The target is a bacterial Hpt domain-containing protein.

Target sequence: MIGGDISADQVPLIDHEKLDAVKELAEPGDADGFFRDLVELFFSRVPILIGEMVDANAKGDPVAVSKSAHTLKGTAGNLGAIRVMKLAESLETLGRSGSLDTMSQLLSEIESAFVLSKAELENNMTIPM

Starting minibinder sequence: MTRRERIYNGLLEMRERLEEDLAEVQRELEEDPENARAYRASIGLIREILRYVNRRIRKVAAQ

This is the structural model for those sequences.
Amino acid sequence: MIGGDISADQVPLIDHEKLDAVKELAEPGDADGFFRDLVELFFSRVPILIGEMVDANAKGDPVAVSKSAHTLKGTAGNLGAIRVMKLAESLETLGRSGSLDTMSQLLSEIESAFVLSKAELENNMTIPM
Amino acid sequence: MTRRERIYNGLLEMRERLEEDLAEVQRELEEDPENARAYRASIGLIREILRYVNRRIRKVAAQ
């Protein structure tokens, strides 16, 4: 690989070191549900943000895509959902440039990455702590 | 540094980043109301995360 030009599907779905660091912020065994609540919020709200980007792309509004992408990048990064984070970063950069070229492909990729990331996160929390 | 201090500092760092993001999105909403639905979705998400983080900070601080 030359120049750090890596496709998103080569990036891990989850940075487990980062995810574990967030788990450590919770009560032992996640007794008050802090970690579970964050993960469930991510599951419920990321589709809304992706939907906003899809709508903005359909309206030809790359700046609006970049704004939703920025928030998604931050929230995915907080949980170690690094593939979603990297795709959101690409969407943000493309939208800030004012371009819609490849926007639909990136949106398809982040939708797929979210589904896969959700499955891996569910495996990490299938047993309430 | 103790485990409790590491947790507390980690929560404060998370809160600080979220508060910075919230302020930025709120300014952008004021300057670009045509995209209000997207900005409000972002604001809502950040505020919910902050609610959980602040609840956790209060529990750690009550020690």
């Amino acid at each position: 690989m030359i120049g750090g030009d890596i496709s998103a599907d080569q990036v891990p779905l989850i940075d487990h070191e980062k995810l574990d660091a967030v788990k450590e912020l919770a009560e032992p065994g996640d007794a008050d549900g802090f970690f579970r609540d964050l993960v469930e919020l991510f599951f419920s709200r990321v589709p809304i943000l992706i939907g906003e980007m899809v709508d903005a792309n359909a309206k030809g509004d790359p700046v609006a895509v970049s704004k939703s992408a920025h928030t998604l990048k931050g929230t995915a990064g907080n949980l170690g959902a690094i593939r979603v984070m990297k795709l959101a970063e690409s969407l943000e950069t493309l939208g800030r440039s004012g371009s819609l070229d490849t926007m639909s492909q990136l949106l398809s990729e982040i939708e797929s990455a979210f589904v896969l990331s959700k499955a891996e996160l569910e495996n990490n929390m299938t047993i309430p702590m | 540094m103790t485990r409790r201090e590491r947790i507390y500092n980690g929560l404060l760092e998370m809160r600080e980043r979220l508060e910075e993001d919230l302020a930025e999105v709120q300014r952008e909403l004021e300057e670009d109301p045509e995209n209000a639905r997207a900005y409000r979705a972002s604001i809502g998400l950040i505020r919910e995360i902050l609610r959980y983080v602040n609840r956790r900070i209060r529990k750690v601080a009550a020690q």

Every structure and outcome here is a computed prediction, with nothing measured in a lab.

Q: The first step makes the replacement I49->Q in the binder's second helix. How does it compare with the starting design?

A: It scores above the start and becomes the incumbent, the best design so far, on which the next step builds. Both side chains rest against target L41, and binder M14 now reaches target L38. Glutamine may suit a partly exposed spot by keeping the packing while adding a polar tip, though the contacts do not settle this.

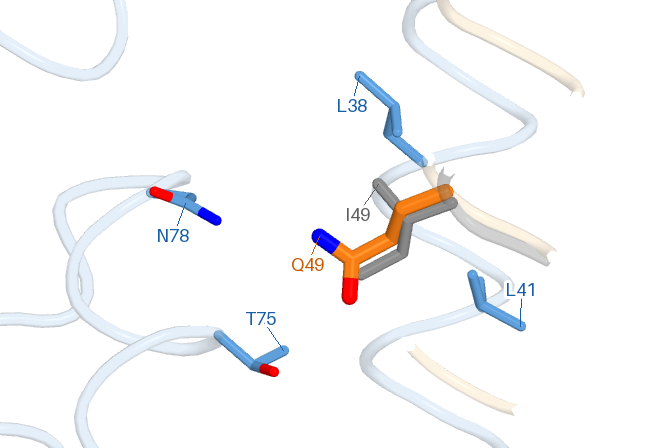
I49->Q is shown with the old side chain in gray, the new one in orange, and target L38, L41, T75 and N78 in blue. Throughout, dashed lines are the polar contacts of just the one model drawn; the discussion ignores those that don't recur across predictions.

Q: What does R56->I, late in the second helix, do?

A: The design scores below the incumbent. Arginine hydrogen-bonds to the backbone of target L25, lies against A26, E27 and F34, and forms a salt bridge with E27. Isoleucine keeps only F34, and binder K59 also loses target E27. A new bridge from binder R3 to that glutamate apparently cannot make up the loss.

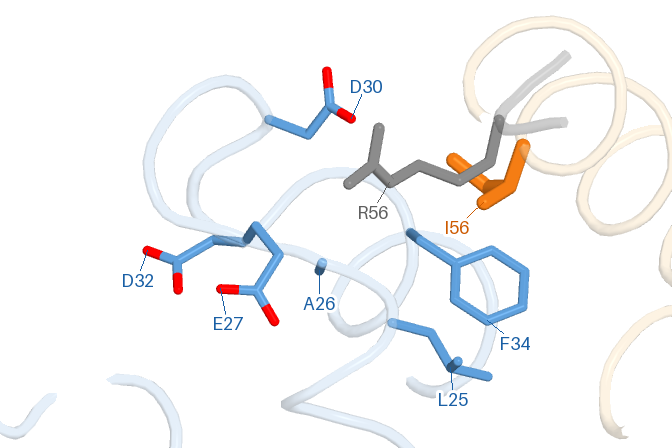
R56->I is shown with target L25, A26, E27 and F34.

Q: How does S42->Q + L45->A, both in the second helix, fare?

A: It scores far below the incumbent. Binder Q42 keeps serine's hydrogen bond to target T71, but alanine gives up most of leucine's packing against target L41, R45 and T75. Lost hydrophobic contact is the likelier cause, although neither replacement is tested alone.

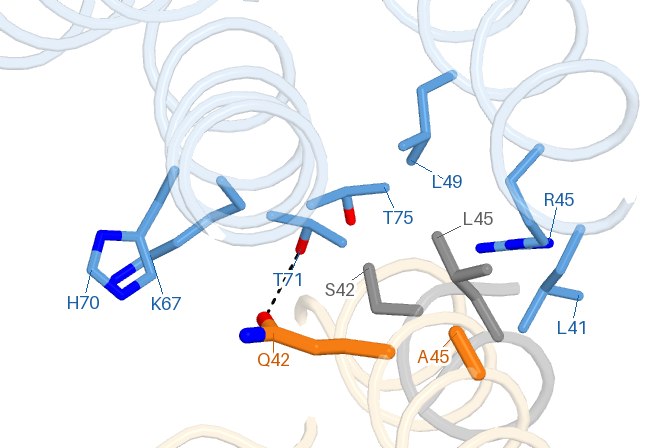
S42->Q + L45->A is shown with target L41, R45, T71 and T75.

Q: What follows from I7->Y in the first helix?

A: This design scores far below the incumbent. Isoleucine sits against target L25, a natural pairing of aliphatic side chains. The tyrosine cannot be placed reliably, so the idea that its ring is too bulky remains a guess.

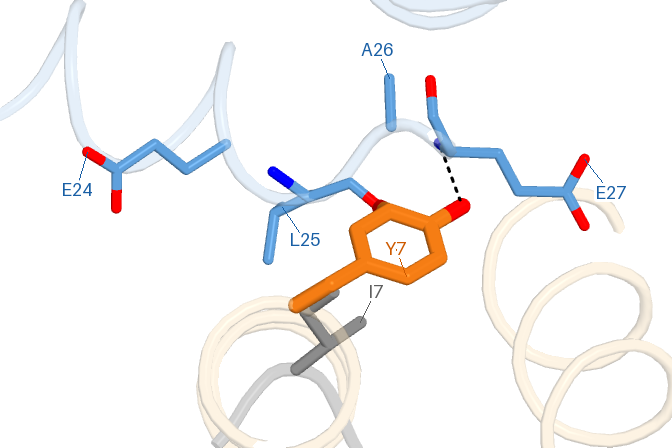
I7->Y is shown with target E24, L25, A26 and E27.

Q: Where does A38->G + R56->K, at opposite ends of the second helix, land?

A: The pair scores far below the incumbent. Lysine forms salt bridges with target E27 and D32 but lacks arginine's hydrogen bond to the L25 backbone. Binder Y52 also loses target F34, and binder K59 loses target E27. Position 38 has little contact either way, but glycine may loosen the helix, so either replacement could be responsible.

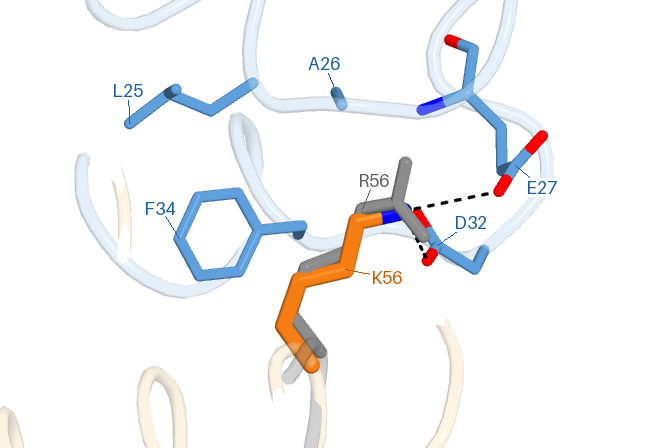
R56->K is shown with target L25, E27, D32 and F34.

Q: What about G10->V + R56->V, one in each helix?

A: The result is about level with the incumbent, which stays. Binder V10 settles against target L25, which glycine only grazes, while V56 keeps just target F34 among arginine's partners. The added packing may offset the loss at 56, but the two effects are not separated.

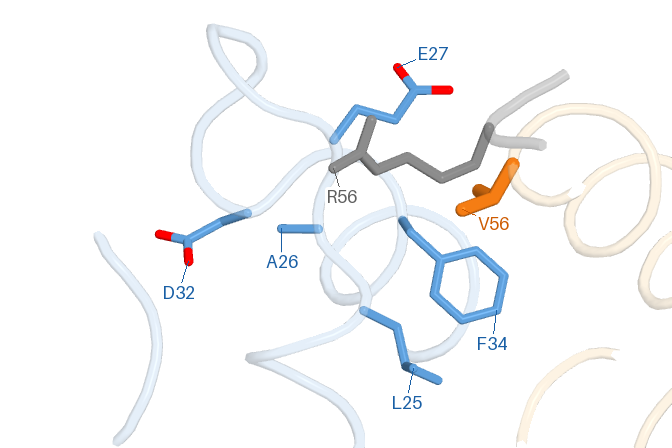
R56->V is shown with target L25, A26, E27 and F34.

Q: How does N35->L, in the binder's loop, compare?

A: It roughly ties with the incumbent and is not kept. Asparagine only brushes target D61 and A64, whereas leucine leans on target K67. Covering a flexible lysine probably buries too little to matter.

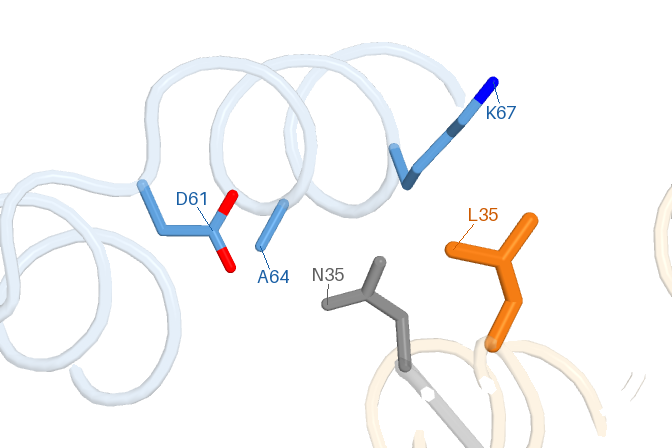
N35->L is shown with target D61, A64 and K67.

Q: What happens with R56->M in the second helix?

A: Methionine scores below the incumbent's arginine. It reaches target A26, D30 and F34, but makes neither the hydrogen bond to L25 nor the salt bridge to E27. Binder K59 switches from target E27 to D30. Length alone seems a poor substitute for arginine's charged, hydrogen-bonding tip beside this acidic loop.

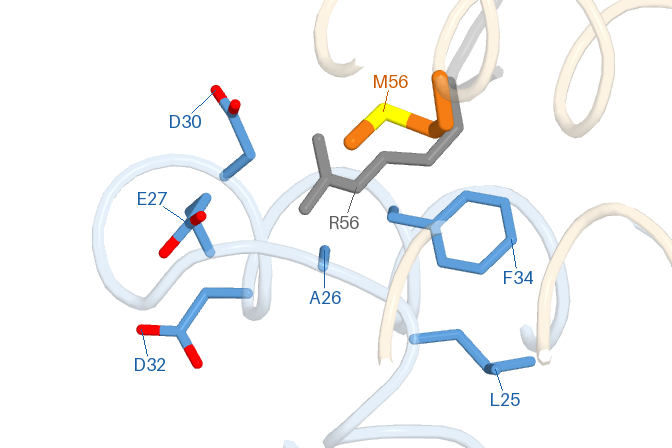
R56->M is shown with target A26, E27, D30 and F34.

Q: This step makes M14->F + Y52->I, one in each helix. What is the result?

A: It scores above the incumbent, and both replacements carry forward. Binder F14 keeps methionine's contact with target L38 and adds N78. Binder I52 holds tyrosine's contacts with target F34, D37 and L38 but lets go of L41, while binder V53 eases off target F34. Moving the aromatic bulk may fit this largely hydrophobic patch better, though neither replacement can be credited alone.

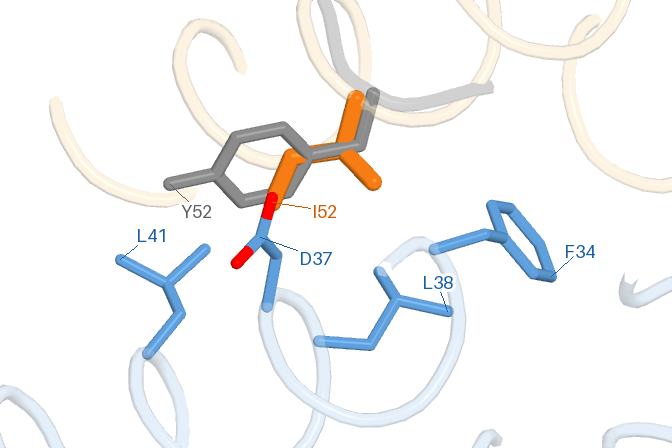
Y52->I is shown with target F34, D37, L38 and L41.

Q: What is the effect of E28->N, near the end of the first helix?

A: The design scores above the incumbent and takes its place. Glutamate hardly meets target K67 in the preceding model, whereas asparagine rests against it. Binder N35 gains a hydrogen bond to target D61, and binder A38 and L45 gain packing with target E52 and L49, respectively. The shorter, neutral side chain may let the binder seat more closely.

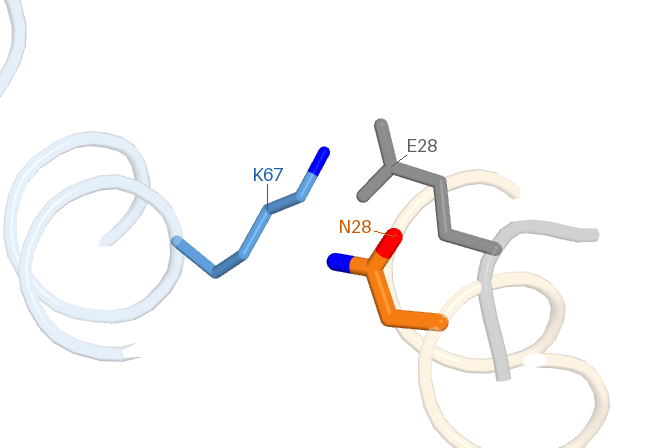
E28->N is shown with target K67.

Q: How does V53->I in the second helix do?

A: It comes out about even, so valine stays. The extra carbon turns a glancing touch on target F34 into real packing. That may add little because binder L11, I52 and R56 already contact this residue.

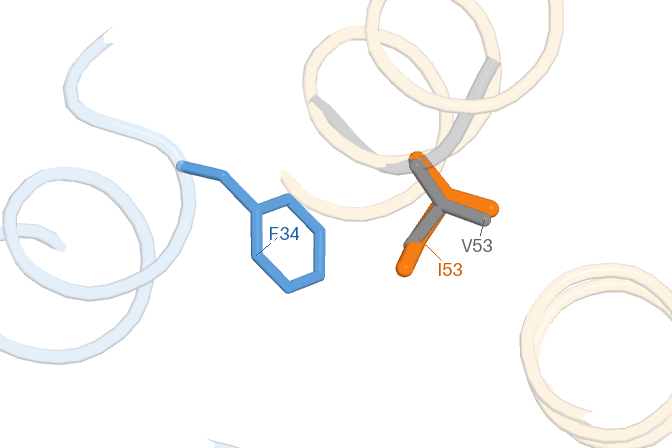
V53->I is shown with target F34.

Q: What comes of R3->K + I52->V, one in each helix?

A: The pair scores about level with the incumbent and is set aside. Lysine loses arginine's faint contact with target E24. Valine still meets target F34, D37 and L38, which may explain the tolerance, even though binder L45 and Q49 both lose target L41.

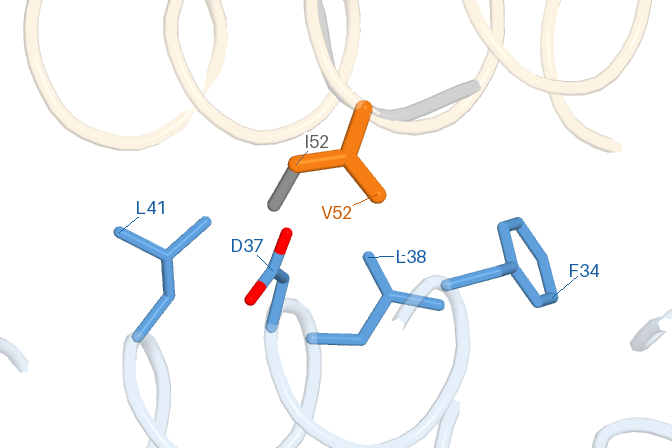
I52->V is shown with target F34, D37, L38 and L41.

Q: Where does R17->Y, midway along the first helix, leave the design?

A: It is essentially tied, and the incumbent stands. Arginine only skims target N78 and tyrosine finds no steady partner, suggesting a position at the rim of the interface.

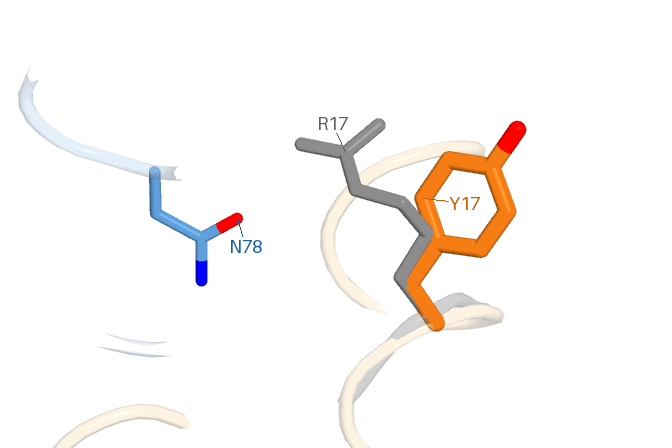
R17->Y is shown with target N78.

Q: What does R3->K do on its own, near the binder's N-terminus?

A: It makes no clear difference and is not adopted. The positive charge remains, and the fleeting contact with target E24 seems dispensable. This also suggests that I52->V is close to neutral in the earlier pair.

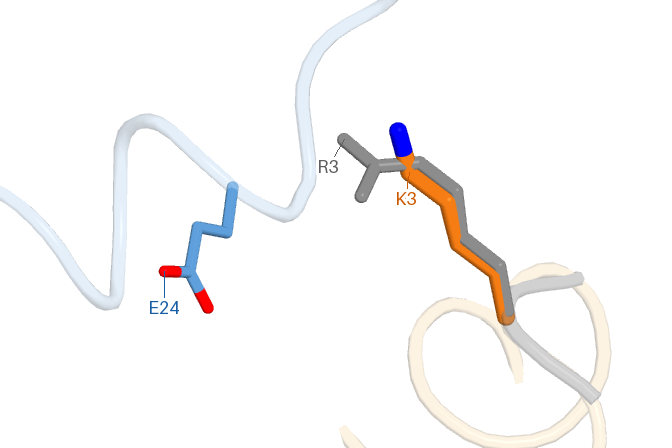
R3->K is shown with target E24.

Q: How does F14->W + R17->E, a turn apart in the first helix, compare?

A: It scores on a par with the incumbent, which remains. Tryptophan keeps target L38 and N78 and adds V22 and L25, while binder E17 only grazes target N78. Binder Q49 also gains a hydrogen bond to target T75. The contacts do not explain why these additions bring no benefit.

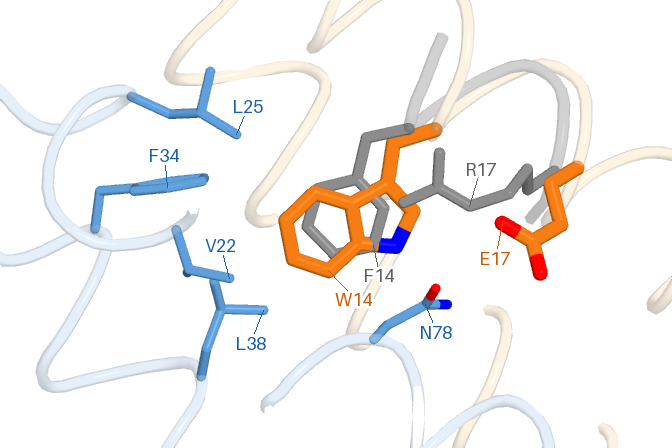
F14->W + R17->E is shown with target V22, L25, L38 and N78.

Q: What results from R6->A + L45->M, one in each helix?

A: The design is about level, and neither replacement is kept. Position 6 has no lasting target contact before or after. Methionine retains target R45, L49 and T75 while trading L41 for F42. Set beside the step containing L45->A, this suggests that binder position 45 needs hydrophobic bulk more than one exact shape.

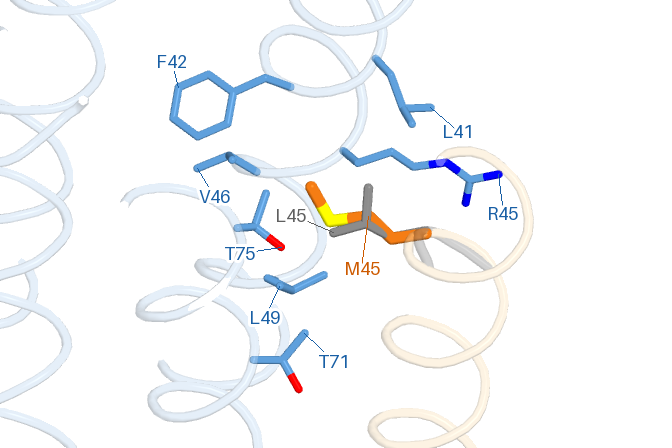
L45->M is shown with target L41, F42, R45, L49 and T75.

Q: How does R17->S in the first helix fare?

A: It roughly matches the incumbent, so arginine stays. Serine loses the slight touch on target N78. Tyrosine, serine and glutamate (the last in a pair) all appear tolerated here, as expected of a peripheral position.

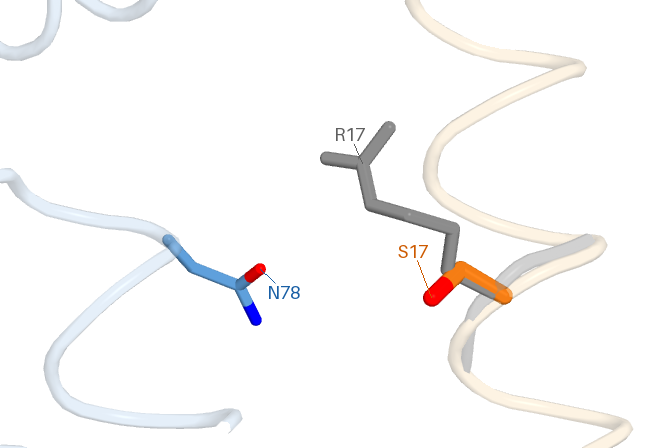
R17->S is shown with target N78.

The best design overall carries M14->F + E28->N + I49->Q + Y52->I. It scores far above the start, and its interface is predicted with confidence.

Final sequence: MTRRERIYNGLLEFRERLEEDLAEVQRNLEEDPENARAYRASIGLIREQLRIVNRRIRKVAAQ

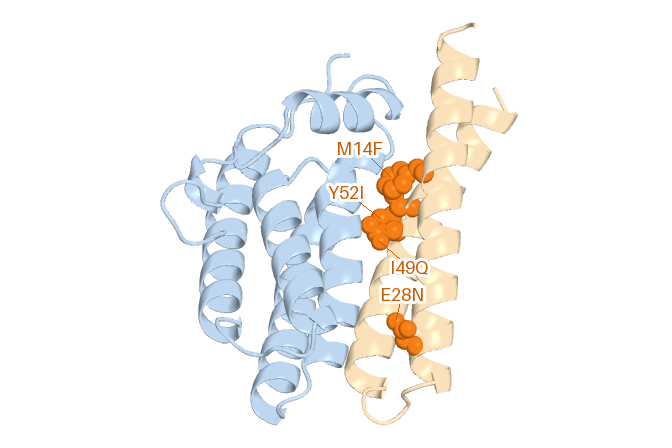
The final complex is shown with the target in pale blue, the binder in pale orange, and the side chains that differ from the start as orange spheres.

The predictions favor a binder that covers target L25, F34, L38, L41 and L49 with hydrophobic side chains: aliphatic ones at binder positions 7 and 11, leucine or methionine at 45, and an aromatic at 14 together with isoleucine or valine at 52. Around these, they favor neutral amides at binder positions 49 and 28, against target L41 and K67, and arginine at 56, which engages both the backbone of target L25 and the charge of target E27. The final model also has a hydrogen bond from binder S42 to target T71 and salt bridges from binder R37, R55 and K59, though no step tests these alone.

The predictions argue against tyrosine at 7 and against a lone hydrophobic replacement of R56. Alanine at 45, glutamine at 42, glycine at 38 and lysine at 56 are also suspect, but appear only in pairs. Changes at 3, 6 and 17 seem to matter little, and extra packing at 35 or 53 brings no predicted gain.